# Varying a minibinder against a CHRD domain-containing protein

Our target was a CHRD domain-containing protein from Bacteroidota.

Target sequence: MDITIMRKLWVFVLLSAFTACQENENALSNLTGNEVTYALQAGSVYPVSGSVTIKERKDGAAQIVVTLSGTEGNLLHPVHLHLGDIATPDAEIAALLNPVKGNTGTSETTLEMLADETPITYEALIALNACIKVHLADSGPDRDIILAGGNIGSAHINDSGRSRIEFGVCKSE

Starting minibinder: QSPLHHFMAENFTNSDLEEFYDYQYSQMYNAFEEKIKGLSGKDKKKAEKEFKKQEKELRHAFLRLFKILMKLRKEKGIRGNQ

A model of the two together, with the target as the first chain:
Amino acid sequence: MDITIMRKLWVFVLLSAFTACQENENALSNLTGNEVTYALQAGSVYPVSGSVTIKERKDGAAQIVVTLSGTEGNLLHPVHLHLGDIATPDAEIAALLNPVKGNTGTSETTLEMLADETPITYEALIALNACIKVHLADSGPDRDIILAGGNIGSAHINDSGRSRIEFGVCKSE
Amino acid sequence: QSPLHHFMAENFTNSDLEEFYDYQYSQMYNAFEEKIKGLSGKDKKKAEKEFKKQEKELRHAFLRLFKILMKLRKEKGIRGNQ
């Protein structure tokens, strides 16, 4: 029996013990396993698109994960949750999410409350008449450029009747 | 509410407030990125954990501000998008 075979058996035994511990530790996950994923379509000539996944936490709050393809560089791309359909002009802000980092294309936010005093849980969020907009820049004229966006919750139903999504803009005053 | 909140409710739109938040986040993130350039191992992980706390604190502070301003605007008949 050579030493290589004994080392592989030792690693296998360690992995088996790890697996058994993981089975006992499944109750420690902060997530229930319930989730919903919505598409984020390109909102400009920039070829940026992806998805948002809303995950249920065991405490009832939501974890919101944005994943975009086509981002790059050291830019931060603001992510806003707005009330209403994405085509609605001047849609009210509902929440500020963490920006997408250009070099990873990702963002992760734990959302516990909305700006209007409405308590927000996973169940409430996936029923909310709302949309997500990802902006190109954090300031200046490029801030008005929407890289990607999409309807979530009950607003998502509106997508089934459209061949093209028009993004509403917020007034700059 | 404070005189500052009154001033902001009358003079800033929701888009202005969103831009202010997004700019503050970017400044905080850029400072964090500079801080971790020379860090590795446990020191980097500690800085990352501290930054996650700062992200949450900033977002919550701005949500509280939005709540105050939305209430003041409603009482005064001012629209946040106007």
């Amino acid at each position: 029996m050579d030493i290589t075979i004994m080392r592989k058996l030792w690693v296998f035994v360690l992995l088996s013990a790890f697996t058994a511990c993981q089975e006992n530790e499944n109750a420690l996950s902060n997530l229930t396993g319930n989730e919903v994923t919505y598409a984020l379509q390109a909102g400009s000539v920039y070829p940026v698109s992806g998805s948002v996944t809303i995950k249920e936490r065991k405490d009832g709050a939501a974890q919101i994960v944005v994943t975009l393809s086509g981002t790059e560089g050291n830019l931060l791309h603001p992510v806003h949750l707005h009330l209403g359909d994405i085509a609605t002009p001047d849609a009210e802000i509902a929440a500020l999410l963490n920006p997408v980092k250009g070099n990873t294309g990702t963002s992760e936010t734990t959302l516990e409350m909305l700006a209007d005093e409405t308590p927000i849980t996973y169940e409430a969020l996936i029923a909310l008449n709302a949309c997500i907009k990802v902006h190109l820049a954090d300031s200046g004229p490029d801030r008005d450029i929407i890289l990607a966006g999409g309807n979530i919750g009950s607003a998502h139903i509106n997508d089934s009747g459209r061949s093209r999504i028009e993004f509403g803009v917020c007034k700059s005053e | 509410q404070s005189p500052l909140h009154h001033f902001m409710a009358e003079n800033f739109t929701n888009s202005d407030l969103e831009e202010f938040y997004d700019y503050q986040y970017s400044q905080m993130y850029n400072a964090f990125e500079e801080k971790i350039k020379g860090l590795s191992g446990k020191d980097k992980k500690k800085a990352e954990k501290e930054f996650k706390k700062q992200e949450k604190e900033l977002r919550h502070a701005f949500l509280r501000l939005f709540k105050i301003l939305m209430k003041l605007r409603k009482e005064k008949g001012i629209r946040g998008n106007q």

Every structure and binding outcome here was computed, not measured.

## 1. S26F

We began in the binder's helix 2 with S26F, at a serine that hydrogen-bonded to target D138. With S26F in place, the binder was predicted to underperform the starting design. The phenylalanine lay against target L76 and D138, and the binder shifted. Presumably a nonpolar ring was a poor partner for the carboxylate. We kept S26.

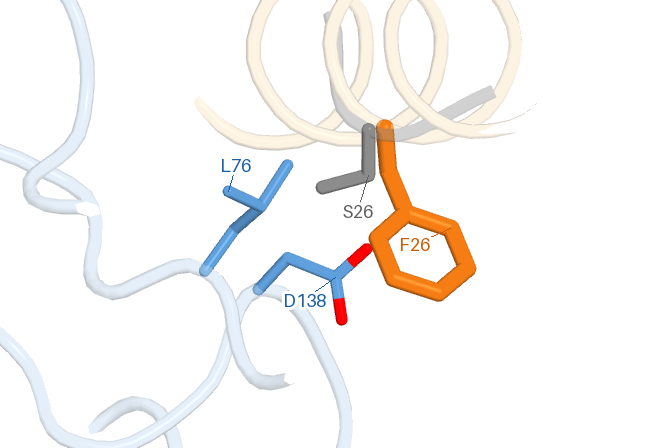
S26F near target L76 and D138, with the old binder overlaid on the new pose, the old side chain gray, the new one orange and target residues blue. Here and below, any dashes link polar atoms that lie close in one sampled model; the text goes by what most predictions agree on, which may be fewer bonds.

## 2. F66I

Over in helix 3, F66I replaced a ring that only grazed target L96 and A115. Per the model, F66I probably boosted affinity for the target. The isoleucine settled against target I93 and the binder repositioned: its N14 also reached I93, while its E18 traded a salt bridge with target R143 for a hydrogen bond to H82. The compact, branched side chain may have fitted this hydrophobic patch better. This variant became the parent sequence, the design we built on.

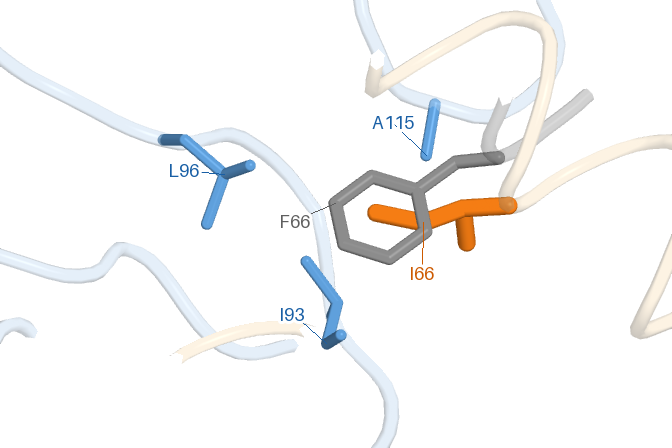
F66I with target I93, L96 and A115.

## 3. Y25G

Y25G removed a helix 2 tyrosine that rested on target L76 and P99. The predicted outcome was a large loss of binding. Glycine made no lasting contact, and binder N14 left target I93. Losing the whole side chain, hydroxyl included, was the likely cost, and glycine may also have loosened the helix. The tyrosine stayed.

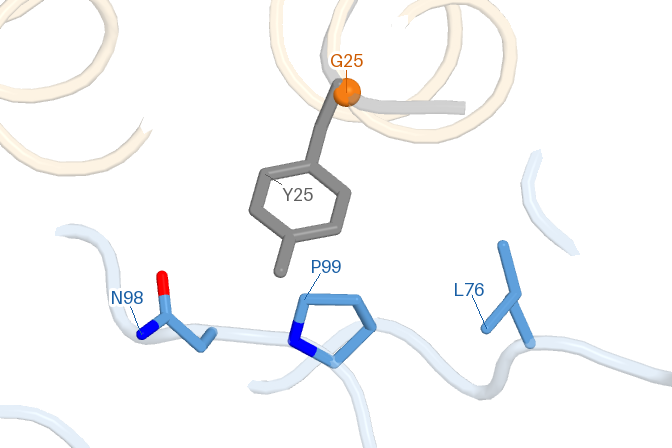
Y25G with target L76, N98 and P99.

## 4. R59A

R59A shortened a helix 3 arginine that lay against target L96 and T109 and hydrogen-bonded to N98 and the T110 backbone. The variant's modelled grip on the target was looser than before. Alanine only brushed L96, and the binder moved. A methyl group apparently could not replace arginine's reach and hydrogen bonds.

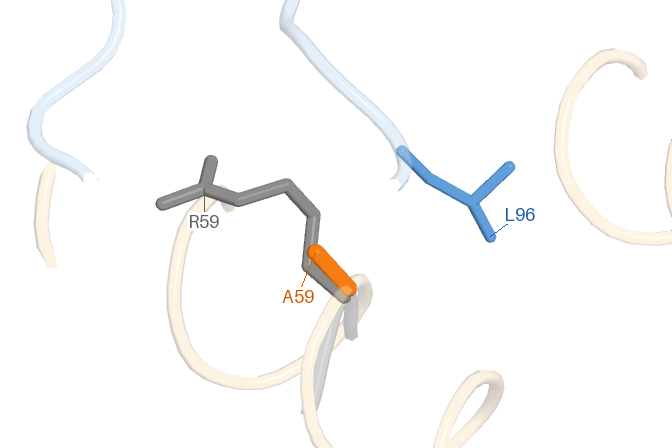
R59A near target L96, with the old binder overlaid on the new pose.

## 5. R59T

What about a small polar residue there? R59T replaced the same arginine, the partner of target L96, N98, T109 and T110. Binding-wise, the variant was predicted to be impaired. Threonine hardly reached L96, and binder I66 came off target I93. Threonine can donate a hydrogen bond, but it was probably too short to make the ones arginine had made.

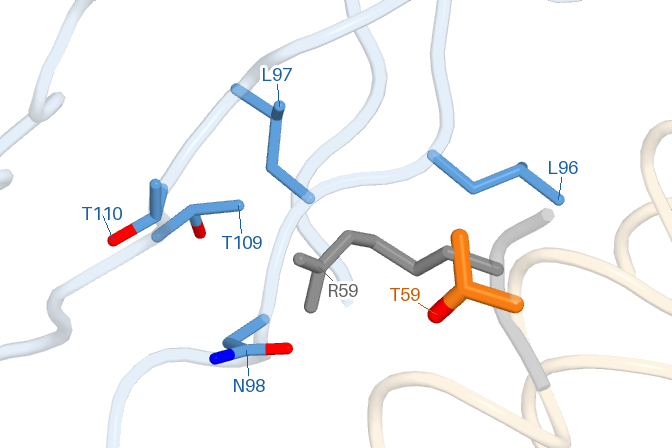
R59T with target L96, L97, N98, T109 and T110.

## 6. R59V

R59V put a branched hydrocarbon where arginine had bridged target N98 and T110. Introducing it decreased the binder's computed affinity. Valine found no stable contact, and the binder shifted. All three replacements thus suggested a need for length and hydrogen-bond donors, and the parent sequence kept R59.

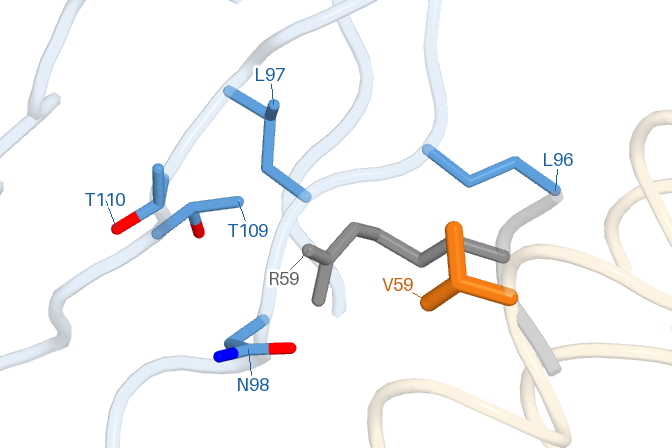
R59V with target L96, L97, N98, T109 and T110.

## 7. Y25F

Y25F took just the hydroxyl off the tyrosine lying on target L76 and P99. With Y25F in place, the binder fell far below the parent sequence in the prediction. The ring still met both residues, but the binder moved and its E18 lost the hydrogen bond to target H82. The hydroxyl seemed to matter, although the local contacts did not explain why. We retained Y25.

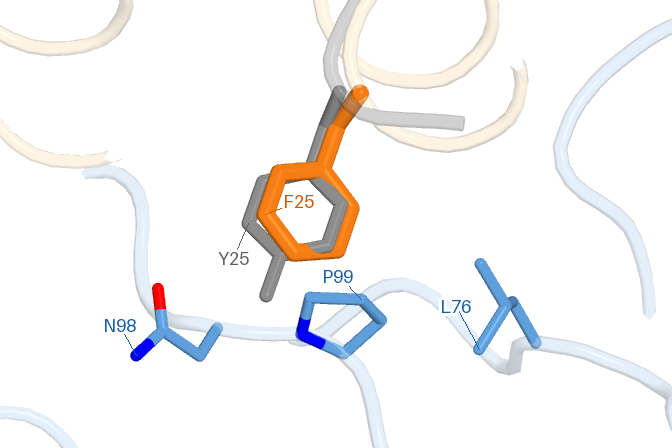
Y25F with target L76, N98 and P99.

## 8. R64K

R64K exchanged one positive residue for another in helix 3, where arginine formed a salt bridge with target E117. Per the model, it probably did not alter affinity. Lysine only skimmed E117, so that bridge may have contributed little, perhaps because binder K67 also paired with E117. The mutation was not carried forward.

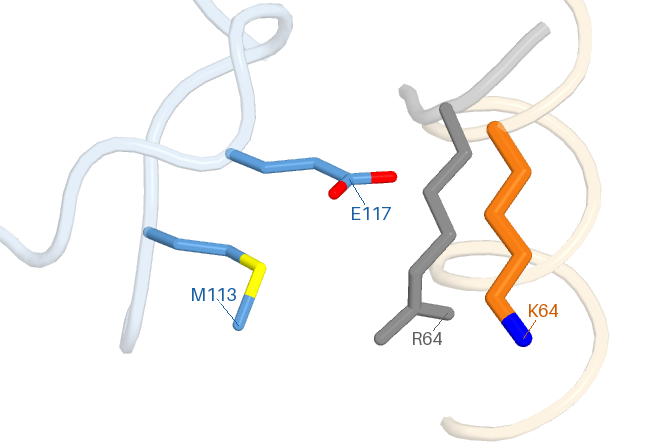
R64K with target M113 and E117.

## 9. N30D

N30D added a negative charge at a helix 2 position with no persistent target contact. The computed outcome was no real change in binding. Aspartate did not engage the target either, which probably explained the result, despite some reshuffled contacts elsewhere. The parent sequence stood.

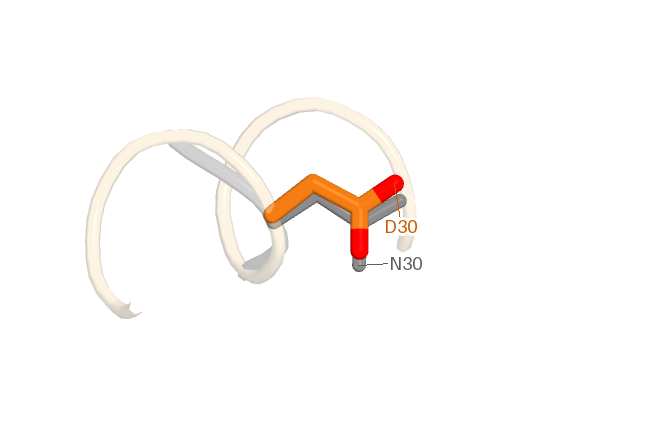
N30D, with no target residue close enough to draw.

## 10. Y25Q

Y25Q placed a flexible amide where tyrosine covered target L76 and P99. The variant's predicted grip was looser than the parent's. Glutamine kept P99 and hydrogen-bonded to the target's L97 backbone, but gave up L76. The binder shifted, and its E18 left target H80 and H82. The penalty was milder than with glycine or phenylalanine, hinting that a polar group helped here and worked best on a ring. Y25 remained.

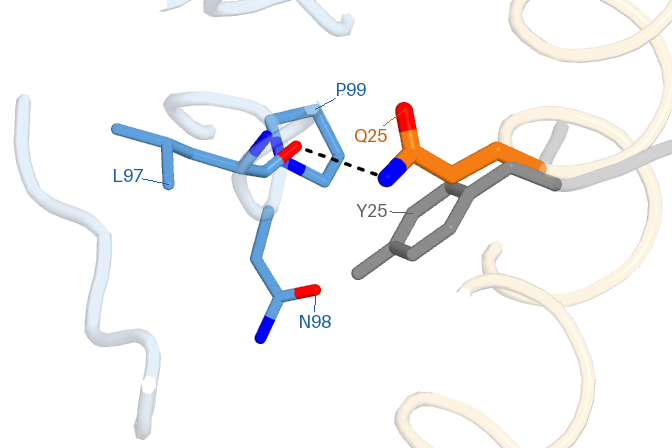
Y25Q near target L97, N98 and P99, with the old binder overlaid on the new pose.

## 11. Y23V

Y23V changed another helix 2 tyrosine, one with no steady hold on the target. Binding-wise, the variant was improved in the model. Valine nestled against target D138, binder E18 and E19 gained packing on target H82 and S139 respectively, and binder N14 hydrogen-bonded to the target's A91 backbone. The smaller side chain may have let the helix sit more snugly. Y23V+F66I became the parent sequence.

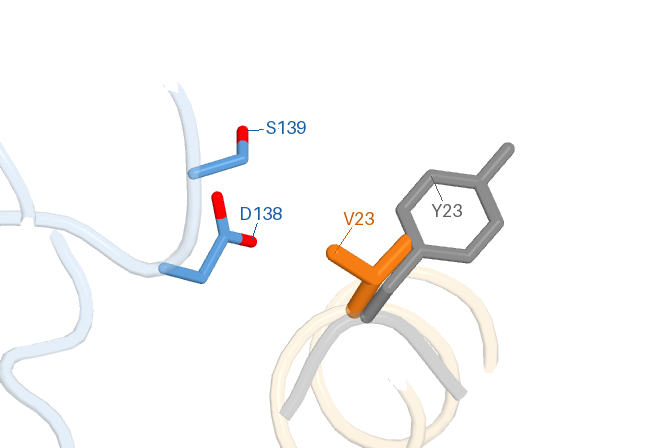
Y23V with target D138 and S139.

## 12. Y29M

Farther along helix 2, Y29M replaced a ring that leaned on target L76 and K101. Introducing Y29M decreased the predicted affinity. Methionine touched the same residues, but the binder moved and its Y25 lost target L76. The rigid ring may have helped hold its neighbor in place, and we kept it.

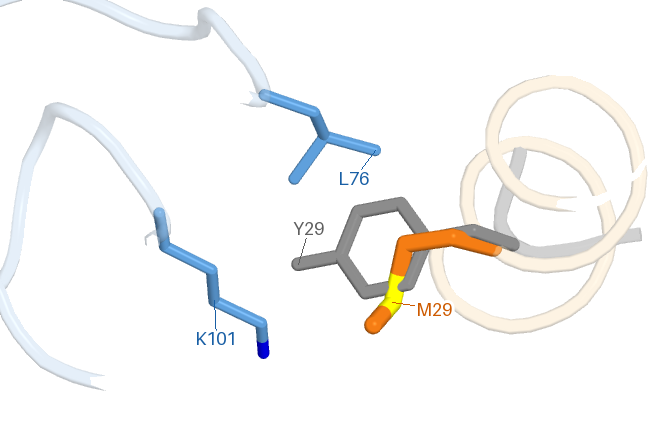
Y29M near target L76 and K101, with the old binder overlaid on the new pose.

## 13. K67R

K67R altered a helix 3 lysine that contacted target D116 and formed a salt bridge with E117. With K67R in place, the modelled binder roughly matched the parent sequence. Arginine lost the bridge but lay along target M113, A115 and E117 and hydrogen-bonded to the L114 backbone. The gains and losses plausibly cancelled. K67 stayed.

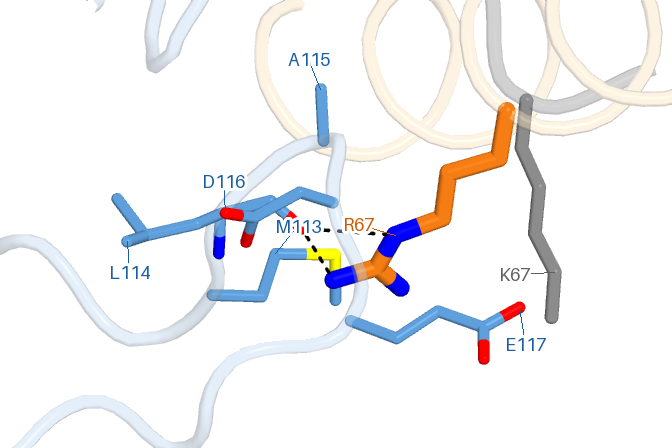
K67R with target M113, L114, A115, D116 and E117.

## 14. L63A

L63A trimmed a helix 3 leucine that touched target L96, M113, L114 and A115. Per the model, L63A probably raised affinity. Alanine kept only A115, while binder E18 gained contact with target L96 and binder R59 lost it. Leucine may have crowded this surface, though the contacts alone did not settle that. Y23V+L63A+F66I became the parent sequence.

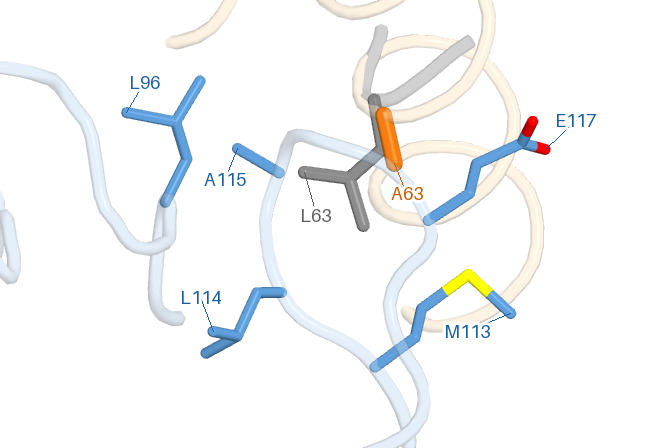
L63A with target L96, M113, L114, A115 and E117.

## 15. I66K

I66K brought a charge to the position resting on target I93 and A115. The predicted outcome was a loss of binding. Lysine made only glancing contact with target E92, I93 and A115. The binder shifted, and its E18 lost target H80 and H82. Like phenylalanine, lysine seemed to fit this patch less well than a compact hydrocarbon did. We held on to I66.

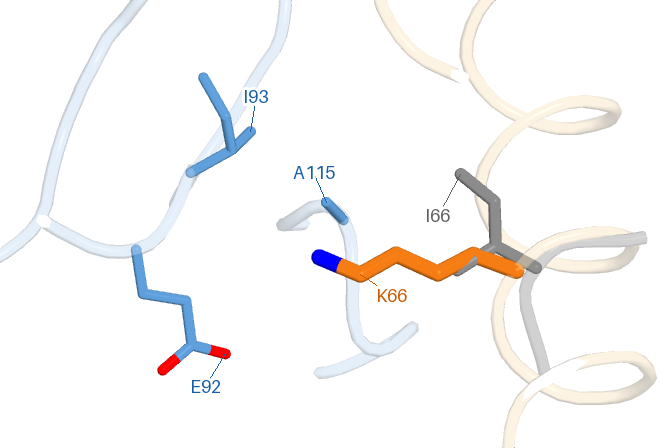
I66K near target E92, I93 and A115, with the old binder overlaid on the new pose.

## 16. Q82R

Q82R changed the binder's C-terminal residue, in a loop, which had no regular target partner. The variant's computed grip was no tighter or looser than before. Arginine just grazed target D90, and the tail was probably too mobile to hold a charge pair. The parent sequence was unchanged.

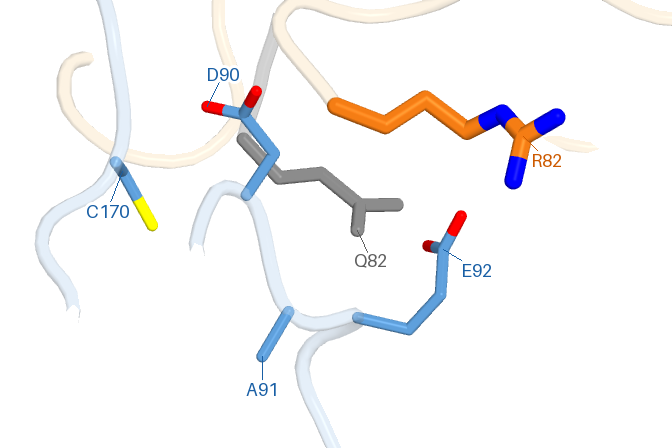
Q82R with target D90, A91, E92 and C170.

## 17. S26R

S26R took us back to the helix 2 serine that hydrogen-bonded to target D138. Introducing S26R left the predicted affinity essentially unchanged. Arginine lay against target L76 and formed a salt bridge with D138. Set beside phenylalanine, this suggested that bulk was tolerated provided D138 kept a polar partner. We retained the serine.

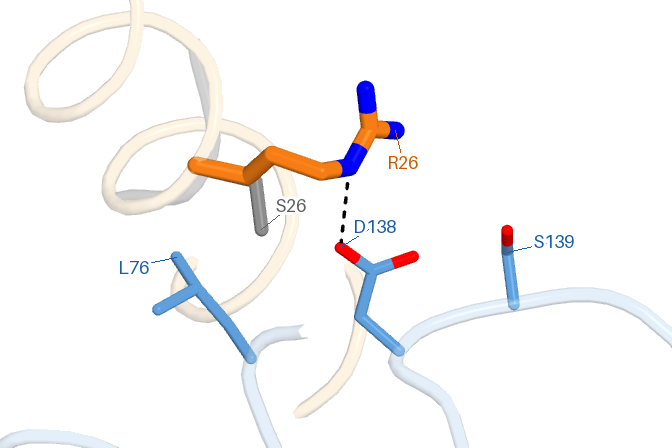
S26R with target L76, D138 and S139.

## What the predictions favored

The best design was Y23V+L63A+F66I, with a confidently modelled interface and far better predicted binding than the start.

Final sequence: QSPLHHFMAENFTNSDLEEFYDVQYSQMYNAFEEKIKGLSGKDKKKAEKEFKKQEKELRHAFARLIKILMKLRKEKGIRGNQ

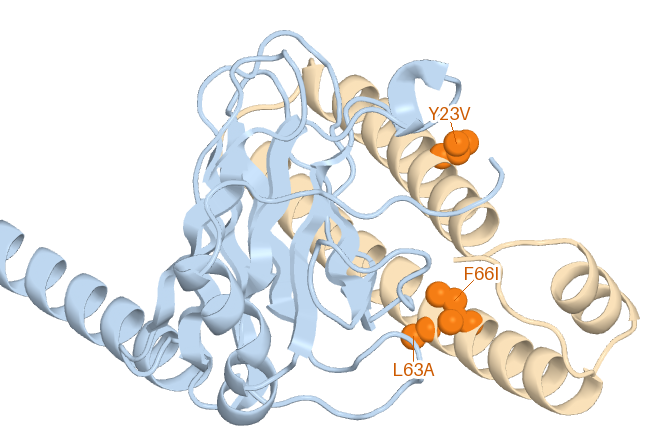
The final complex, with the target pale blue, the binder pale orange and the side chains that differ from the start as orange spheres.

So what did this target want? On binder helix 2, the predictions favored tyrosines at 25 and 29, covering target L76, P99 and K101, along with a small valine at 23 and a polar partner for target D138 at 26. Binder E18 hydrogen-bonded to target H82, and binder D22 engaged target H80 and R143, although neither acid was varied.

On helix 3, they favored a long arginine at 59 to reach target N98 and the T110 backbone, alanine at 63 against target A115, and isoleucine at 66 against target I93 and A115. Either lysine or arginine served at 64 and 67, beside target E117, while added charges at binder positions 30 and 82 made little difference.

The changes to avoid in the binder, by these predictions, were shortening R59, replacing Y25 or Y29 even with a residue that kept the same local contacts, placing a nonpolar ring at 26, and putting a positive charge at 66.